# Designing a minibinder against Prp: mutation log

The target is the ribosomal processing cysteine protease Prp from Clostridiales bacterium; the sequence below may be one domain of it.

Target sequence: MTKIKIFKNCDNIVGVECSGHTGYSNLGNDILCASLSSIVQACYLGLTRVLNIDAKLKRLDDDGYIKFELPKNIDETKLNQSQILFETLVESIKDLCKGYSKYISMEVIE

Starting binder sequence: GFSFFDEEFVYEDLKRLGRAFRADGKDISEELIKNADTPEGMLELYKVLIKYAKPFSKALEITLKIQEALVEEEIRRRRQQ

Backbone model:
């Protein structure tokens, strides 16, 4: 099972962590795991390339681990813009998880 | 600055998605996956993966279309230099 944690601070999403493998198929051939990775990385790309936010990234590919978070000194405008990307990510994960709830869980951490 | 296409993990992650669809039985050549180490090669792989993502996941389909558009813009930008 992949566990997704959505980190919030004062009603804003400030980070995302994904850990573990889905267990849907064999490692390296798992379409659900690869699809989730693609969706999560698209959010990271939006933060870093589109919004130019210096989001901190940690990856451990062998463990199926990725985490990124907003910098603590982010200005209010970029913080508000980032929420569109994070909320889109949350809805995208919900869409992917339809019919796959045994393999992916998501929780909000405050 | 950061460039999406200067990061090795970007190309490898797309190839991994290609391999996962191929293992799921989709008609994707090994050559198409191997060639996704340039913006032009990535573009060709995105086009095929979007087709296969459509019946599988709307979220993935949309994600790949956005990434495809970014690759098209990068190719266009390089040609203007």
């Amino acid at each position: 099972m992949t566990k997704i944690k959505i980190f919030k601070n004062c009603d804003n999403i400030v980070g995302v962590e994904c850990s573990g493998h889905t267990g849907y198929s064999n490692l390296g051939n798992d379409i659900l795991c690869a699809s989730l990775s693609s969706i999560v990385q698209a959010c990271y790309l939006g933060l870093t390339r589109v919004l130019n936010i210096d989001a901190k990234l940690k990856r451990l590919d062998d463990d199926g681990y990725i985490k990124f978070e907003l910098p603590k000194n982010i200005d209010e405008t970029k913080l508000n813009q980032s929420q569109i990307l994070f909320e889109t990510l949350v809805e995208s994960i919900k869409d992917l998880c339809k019919g796959y709830s045994k393999y992916i869980s998501m929780e909000v951490i405050e | 600055g950061f460039s999406f296409f200067d990061e090795e993990f970007v190309y490898e992650d797309l190839k991994r998605l290609g391999r996962a669809f191929r293992a799921d039985g989709k008609d994707i050549s090994e050559e198409l996956i191997k060639n996704a180490d340039t913006p032009e090669g990535m573009l060709e792989l995105y086009k095929v993966l979007i087709k296969y993502a459509k019946p599988f996941s709307k979220a993935l389909e949309i994600t790949l279309k956005i990434q495809e558009a970014l690759v098209e813009e990068e190719i266009r930008r390089r040609r203007q230099q």

The structures and binding effects on this page all came out of computer models, and none was tested in the laboratory.

## 1. Phe56Ser

The mutation Phe56Ser, in the binder's third helix, made predicted affinity decrease sharply, and the working design stayed as it was. Phe56 had packed against the target's Ile31 and Leu96. The serine candidate could not be placed with any confidence, so its contacts cannot be read. A likely reason is that a small polar side chain cannot replace a large aromatic one beside two greasy residues.

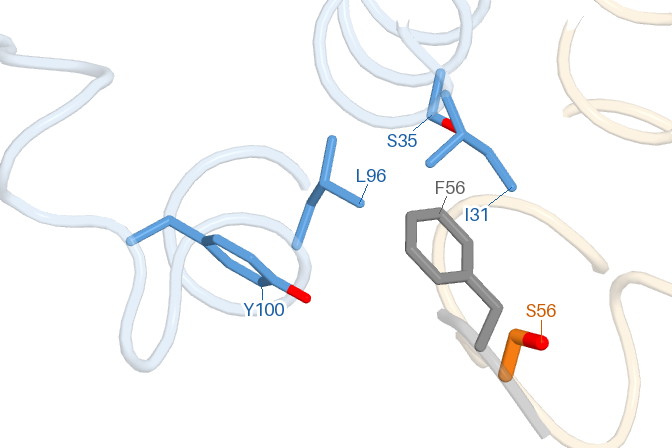
Close-up of Phe56Ser, with the old side chain in gray, the new one in orange and the target's Ile31, Ser35, Leu96 and Tyr100 in blue. Each close-up shows one of several predicted models, with close polar atoms joined by dashes; some don't hold up in repeat predictions, and the text doesn't count them.

## 2. Phe5Ala and Phe56Trp

This candidate joined Phe5Ala, in the binder's N-terminal loop, to Phe56Trp in helix 3. Computed binding was essentially unchanged, and the working design was kept. Trp56 still packed on the target's Ile31 and Leu96, and added Ser35 and a hydrogen bond to Tyr100. The binder's Gln67 also gained a hydrogen bond to the backbone of the target's Ser38. Neither Phe5 nor Ala5 held a steady contact. Position 56 seems to accept either large aromatic, though an effect of Ala5 could be hidden in the tie.

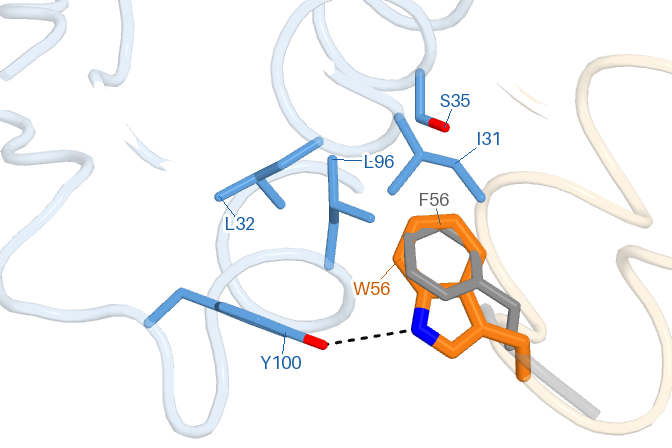
Close-up of Phe56Trp, with the target's Ile31, Leu32, Ser35, Leu96 and Tyr100.

## 3. Phe4Ile, Phe9Thr and Glu74Ser

Phe4Ile in the loop, Phe9Thr in helix 1 and Glu74Ser in helix 4 were tried together. The candidate came out behind in the prediction and was not carried forward. Phe4 had packed on the target's Leu45 and Arg49, while Ile4 only grazed Arg49. Phe9 had covered Leu57 and Arg59, of which Thr9 just brushed Arg59. Glu74 had formed a salt bridge with Arg49, and Ser74 touched nothing steadily. The binder's Asp24 also came away from the target's Ile31. Lost aromatic surface and lost charge pairing probably both contributed, in unknown shares.

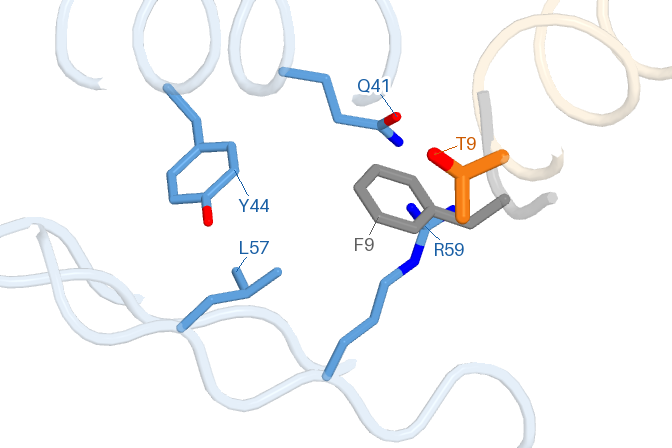
Close-up of Phe9Thr, with the target's Gln41, Tyr44, Leu57 and Arg59.

## 4. Phe56His, Ala59Arg, Leu60Thr and Gln67Val

With Phe56His in helix 3 and Ala59Arg, Leu60Thr and Gln67Val in helix 4, computed binding went down by a wide margin. The working design held its place. In it, Phe56 lay on the target's Ile31 and Leu96, Ala59 packed on Ser92 and Asp95 with a backbone hydrogen bond to Asp95, and Leu60 packed on Ser35. Gln67 made only light contact with Ser38 and Ala42. The model gave no reliable placement for the candidate, so the four effects cannot be separated. Histidine is smaller and more polar than phenylalanine, which may have been part of the problem.

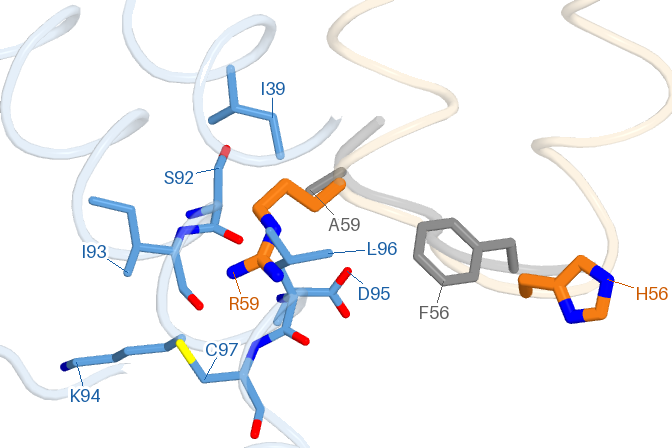
Close-up of Ala59Arg and Phe56His, the candidate laid onto the working design's pose, with the target's Ile39, Ser92, Ile93, Lys94, Asp95, Leu96 and Cys97.

## 5. Ala23Gly

Ala23Gly, a single mutation in helix 1, left predicted affinity about where it was, and the working design was retained. Ala23 had packed on Asn29, in a loop of the target; Gly23, with no side chain, scarcely reached it. That small contact appears to be worth little by itself.

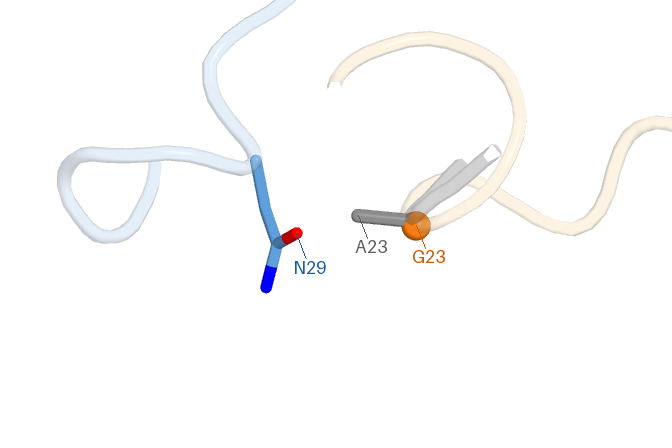
Close-up of Ala23Gly, with the target's Asn29.

## 6. Ala20Thr

Predicted affinity decreased with Ala20Thr, another single mutation in helix 1, so the working design did not change. Ala20 had packed on the target's Asn29 and Ile31. Thr20 kept both and added Asp30 and Ala34, while the binder's Asp24 lost its packing on Ile31. The contacts do not explain the result well: the larger side chain touched more of the target and still fared worse.

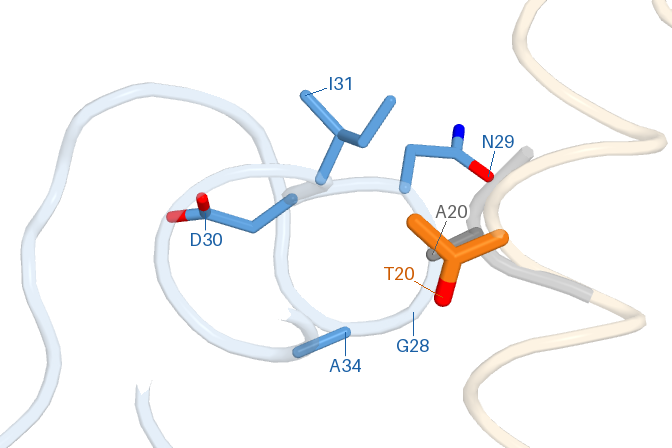
Close-up of Ala20Thr, with the target's Gly28, Asn29, Asp30, Ile31 and Ala34.

## 7. Phe2Leu, Phe5His, Leu17Phe and Leu60Ala

Phe2Leu and Phe5His in the loop, Leu17Phe in helix 1 and Leu60Ala in helix 4 gave a candidate far behind in the prediction. The working design remained. There, Phe2 lightly touched the target's Tyr44, Thr48 and Arg49, Phe5 had no steady contact, Leu17 packed on Ala34 and Leu60 on Ser35. No trustworthy pose was obtained for the candidate. Trimming Leu60 to alanine removes greasy bulk and may have hurt, but any of the four could be responsible.

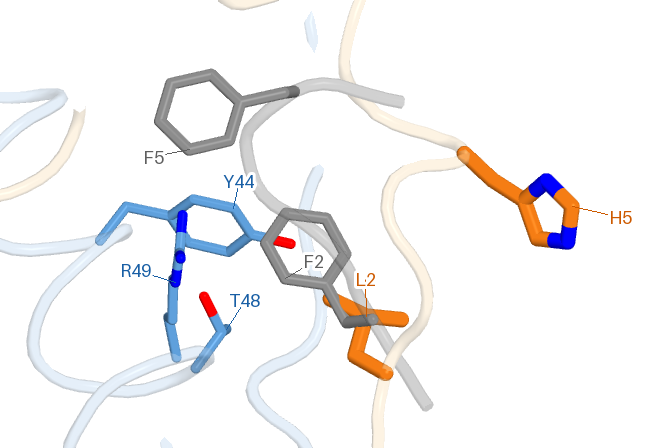
Close-up of Phe2Leu and Phe5His, the candidate laid onto the working design's pose, with the target's Tyr44, Thr48 and Arg49.

## 8. Phe2Asn, Glu74Trp and Arg77Trp

Phe2Asn in the loop was combined with Glu74Trp and Arg77Trp in helix 4. Computed binding went down, and the working design was kept. Phe2's light touches on the target's Tyr44, Thr48 and Arg49 disappeared. Glu74's salt bridge with Arg49 gave way to a glancing contact from Trp74. Arg77 had sat near Arg49, like charge to like, and Trp77 touched nothing steadily. Elsewhere the binder gained a salt bridge from Glu7 to Arg49, packing of Gln67 on Ala42 and packing of Leu70 on Val50. With gains and losses so mixed, the contacts do not settle the cause.

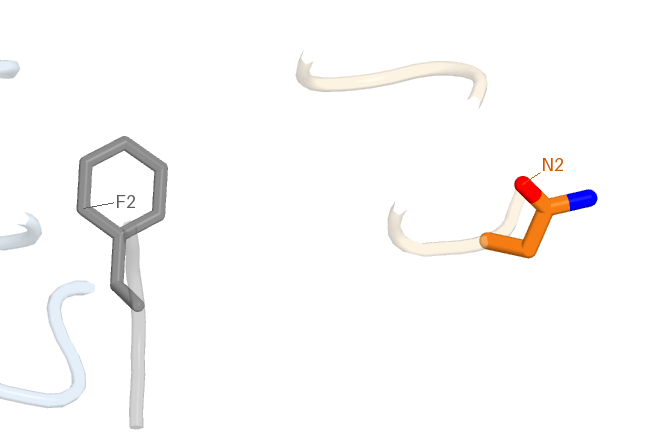
Close-up of Phe2Asn, the working design's binder laid onto the candidate's pose, with no target residue close enough to be drawn.

## 9. Arg19Lys, Ala20Gly, Phe21Leu and Leu60Arg

Three mutations in helix 1, Arg19Lys, Ala20Gly and Phe21Leu, came with Leu60Arg in helix 4. Predicted affinity decreased greatly, and the working design stood. Arg19 had barely met the target's Asn29, Ala20 had packed on Asn29 and Ile31, Phe21 on Ile31, and Leu60 on Ser35. The candidate had no dependable pose to compare. A charged arginine is a poor stand-in for greasy Leu60, which is one possible cause among four.

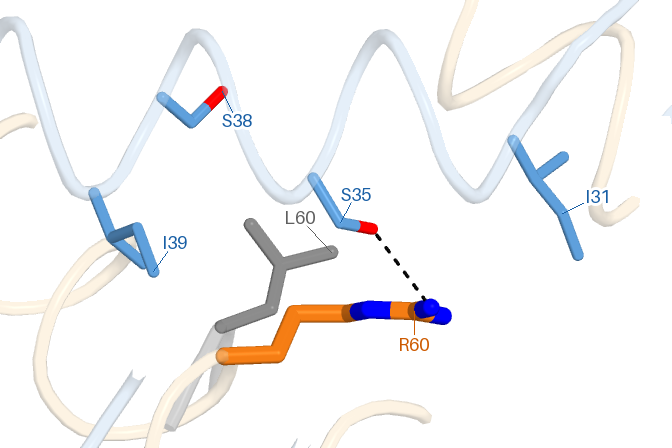
Close-up of Leu60Arg, with the target's Ile31, Ser35, Ser38 and Ile39.

## 10. Phe4Tyr, Phe5Leu, Asp13Ser and Phe21Leu

Phe4Tyr and Phe5Leu changed the loop, and Asp13Ser and Phe21Leu changed helix 1. The candidate came out behind in the prediction, leaving the working design in place. Tyr4 still packed on the target's Leu45 and Arg49, Leu21 still packed on Ile31, and position 5 remained without steady contact. Ser13 kept Asp13's hydrogen bond to Gln41 but lost its packing there and its salt bridge with Arg59. The binder's Arg16 moved away from Arg59, and Asp24 from Ile31. Which of these changes mattered cannot be told.

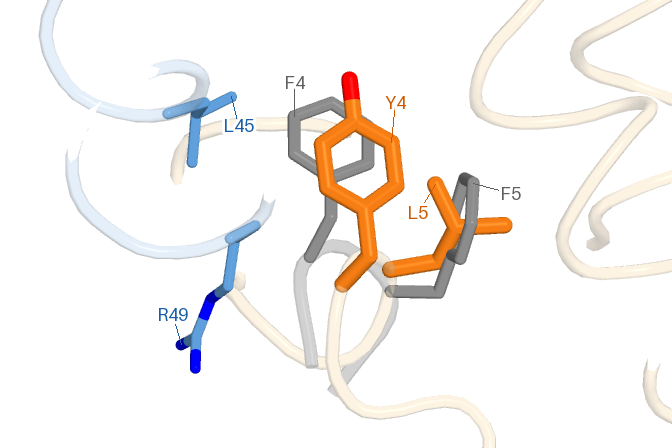
Close-up of Phe4Tyr and Phe5Leu, with the target's Leu45 and Arg49.

## 11. Phe4Glu and Phe9Trp

Phe4Glu in the loop and Phe9Trp in helix 1 produced a candidate that came out ahead in the prediction, and it became the working design. Glu4 gave up Phe4's packing on the target's Leu45 and Arg49. Phe9 had packed on Leu57 and Arg59; Trp9 kept both, added Gln41, Tyr44 and Ile66, and made a backbone hydrogen bond to Gln41. The binder's Asp13 exchanged its salt bridge with Arg59 for hydrogen bonds to Ser37 and Ser38, and Arg16 no longer crowded Arg59. Tryptophan's larger aromatic surface probably helped, although Glu4 arrived with it.

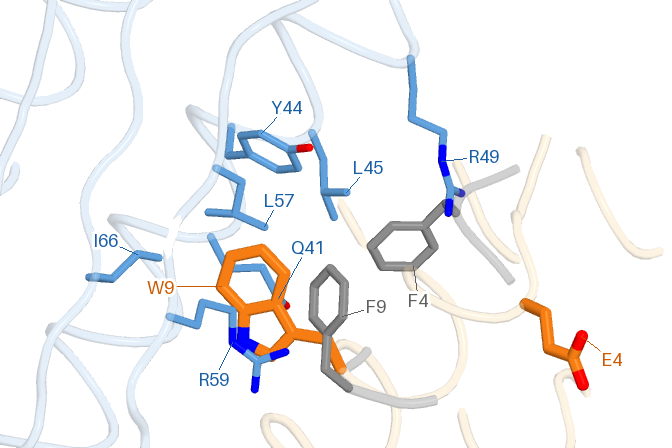
Close-up of Phe9Trp and Phe4Glu, with the target's Gln41, Tyr44, Leu45, Arg49, Leu57, Arg59 and Ile66.

## 12. Arg16Ile and Leu60Arg

Arg16Ile in helix 1 and Leu60Arg in helix 4 sent computed binding down steeply, and the working design was unchanged. Arg16 had only skimmed the target's Ala34 and Ser37, while Leu60 had packed on Ser35. Again the candidate's pose was too uncertain to read. Putting a charge where Leu60 had been may well have been costly, but Ile16 cannot be ruled out.

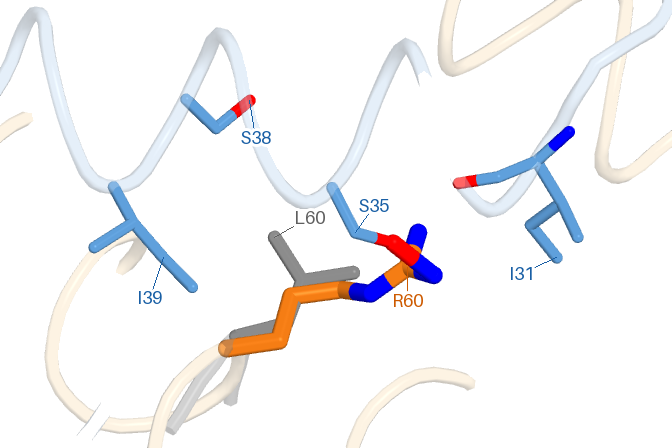
Close-up of Leu60Arg, with the target's Ile31, Ser35, Ser38 and Ile39.

## 13. Asp13Thr

Predicted affinity increased with the single mutation Asp13Thr in helix 1, and the candidate became the working design. Asp13 had hydrogen-bonded to the target's Ser37 and Ser38 and packed on Ser37 and Gln41. Thr13 packed on all three and hydrogen-bonded to Gln41 instead. A likely reason is that threonine, being uncharged, is easier to bury against these neutral polar residues while still able to hydrogen-bond.

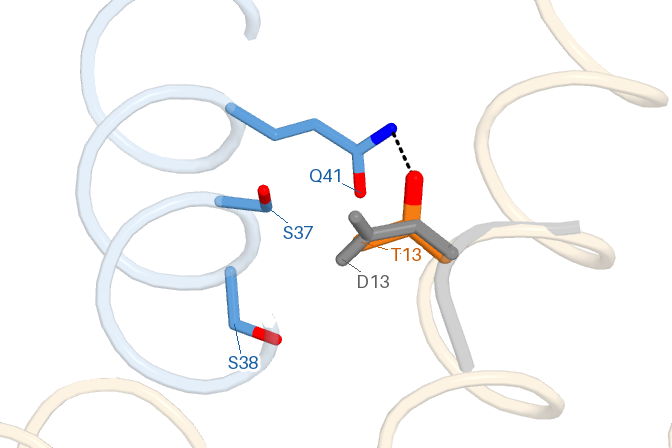
Close-up of Asp13Thr, with the target's Ser37, Ser38 and Gln41.

## 14. Trp9Phe and Lys58Arg

Trp9Phe in helix 1, paired with Lys58Arg in helix 4, came out behind in the prediction, and the working design was retained. Phe9 touched the same target residues as Trp9, namely Gln41, Tyr44, Leu57, Arg59 and Ile66, and kept the backbone hydrogen bond to Gln41. Position 58 grazed Asp95 before and after. The contacts therefore do not explain the drop. Phenylalanine's smaller surface is a possible reason, with Arg58 as an alternative.

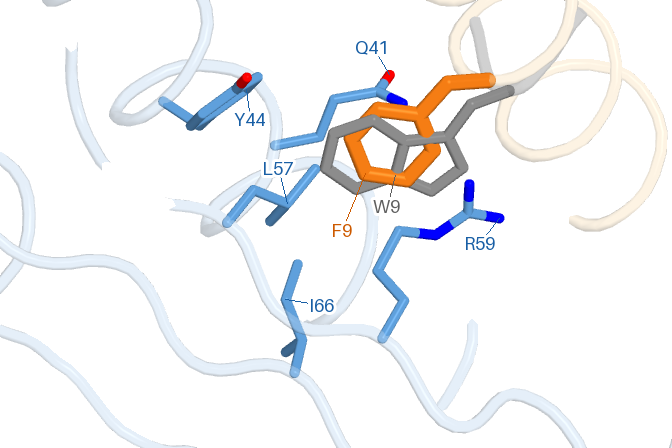
Close-up of Trp9Phe, with the target's Gln41, Tyr44, Leu57, Arg59 and Ile66.

## 15. Ser3Val, Asp37Arg, Gln67Asn and Leu70Ile

This candidate carried Ser3Val in the loop, Asp37Arg in helix 2, and Gln67Asn and Leu70Ile in helix 4. Computed binding went up, and it became the working design. Ser3 had touched nothing steadily; Val3 packed on the target's Thr48 and Asp54 and made a backbone hydrogen bond to Arg49. Ile70 kept Leu70's packing on Val50 and added Leu45 and Arg49. Asn67 stayed on Ala42 as Gln67 had, and position 37 made no steady contact either way. The binder's Thr63 gained packing on Ser38 and Glu74 a salt bridge with Arg49, though Arg77 now sat near that same like charge and Asp24 left Ile31. The added greasy contacts at 3 and 70 plausibly helped, but the four were not tested apart.

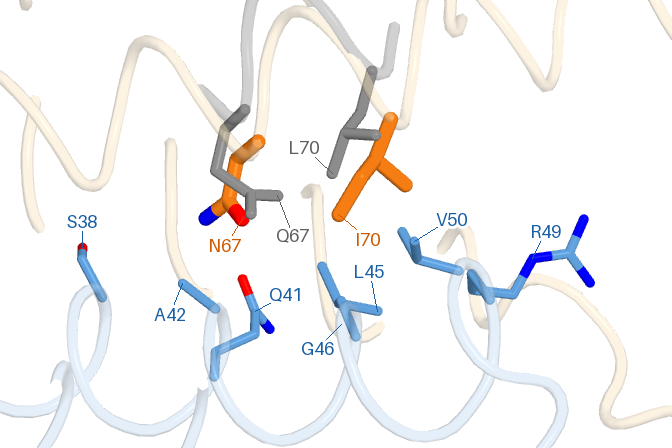
Close-up of Gln67Asn and Leu70Ile, with the target's Ser38, Gln41, Ala42, Leu45, Gly46, Arg49 and Val50.

## 16. Arg16Lys, Ala20Val, Phe56His and Leu60Ala

Arg16Lys and Ala20Val in helix 1 were joined by Phe56His in helix 3 and Leu60Ala in helix 4. The candidate fell far behind in the prediction, so the working design stayed. His56 and Ala60 held no steady contact, whereas Phe56 had packed on the target's Ile31 and Leu96 and Leu60 on Ser35. Lys16 packed on Ala34 but lost Arg16's hydrogen bond to Ser37. Val20 traded Asn29 for Asp30 and kept Ile31. Three other binder contacts vanished: Val10 on Leu45, Phe21 on Ile31 and Ala23 on Asn29. Asp24 reached Leu27, and Asn67 hydrogen-bonded to Ser38's side chain and backbone. The loss of greasy packing probably outweighed these gains.

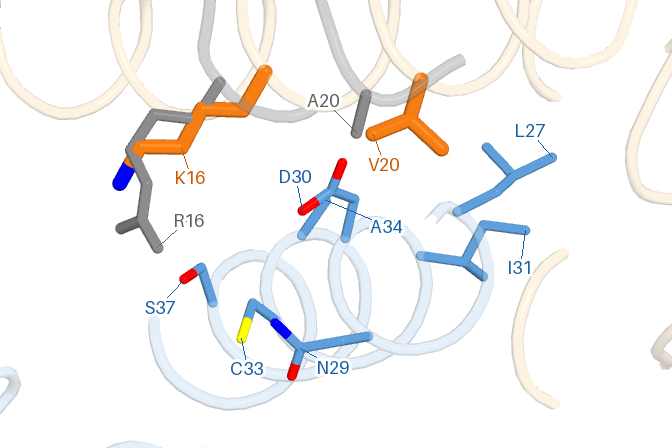
Close-up of Ala20Val and Arg16Lys, with the target's Leu27, Asn29, Asp30, Ile31, Cys33, Ala34 and Ser37.

## 17. Phe2Pro, Asp24Gln and Pro39Leu

Phe2Pro in the loop, Asp24Gln in helix 1 and Pro39Leu in helix 3 gave a candidate that came out ahead in the prediction and replaced the working design. Phe2 had packed on the target's Arg49, while Pro2 only brushed Asn52; the binder's Phe5 now packed on Arg49. Asp24 had no steady contact, but Gln24 packed on Ile31. Position 39 touched nothing steadily before or after. An uncharged glutamine may suit greasy Ile31 better than aspartate, though the gain cannot be assigned to any one mutation.

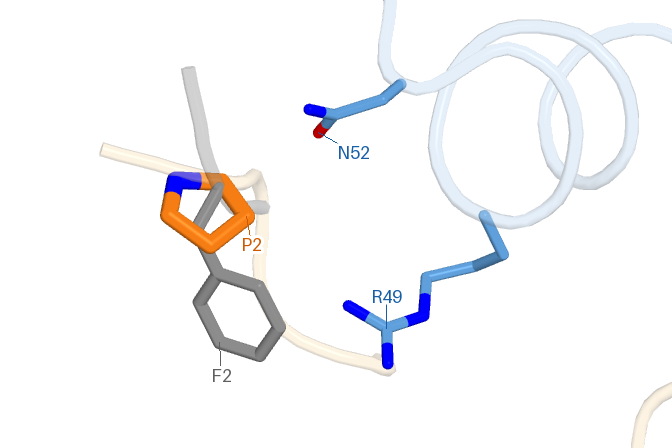
Close-up of Phe2Pro, with the target's Arg49 and Asn52.

## The best design

The candidate with Phe2Pro, Asp24Gln and Pro39Leu was the best overall, with a predicted affinity far above that of the starting design.

Best binder sequence: GPVEFDEEWVYETLKRLGRAFRAQGKDISEELIKNARTLEGMLELYKVLIKYAKPFSKALEITLKINEAIVEEEIRRRRQQ

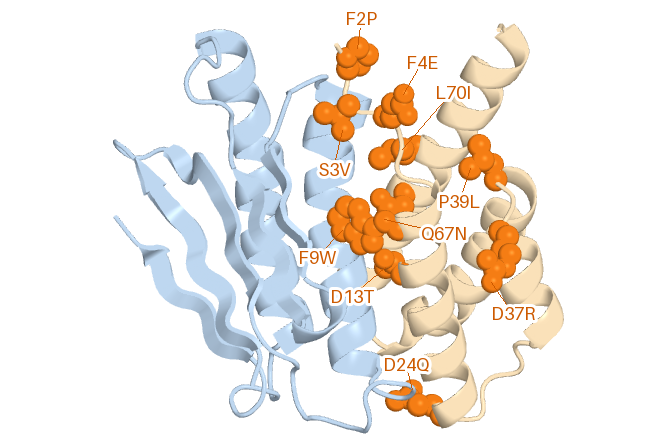
The whole final complex, with the target in pale blue, the binder in pale orange and the side chains that differ from the start as orange spheres.

## What this target wants from a binder

The predictions favor a large aromatic at binder position 56, against the target's Ile31 and Leu96. Phenylalanine and tryptophan both served, serine alone was very costly, and histidine appeared only in candidates that fell far behind. They also favor leucine at 60: alanine, threonine and arginine there all came with large losses, though always alongside other mutations.

At position 9, the predictions lean toward tryptophan, which spans the target's Gln41, Tyr44, Leu57, Arg59 and Ile66. Neighboring position 13 suits threonine, a small, uncharged side chain that can hydrogen-bond near Ser37, Ser38 and Gln41. This is one of the clearer lessons, since that mutation was tested alone. Serine there was tried only in a losing group.

Position 20 is best left as alanine. Threonine lowered predicted affinity by itself, and glycine and valine appeared only in poor groups. Position 23 is more forgiving, as glycine made no real difference.

Around the target's Leu45, Arg49 and Val50, valine at 3 and isoleucine at 70 look useful, and glutamate at 74 offers Arg49 an opposite charge. The support is weaker here, because these positions were only ever changed in groups. What to avoid is clearest where greasy packing is lost: small or polar replacements at 56, and probably any trimming or charge at 60.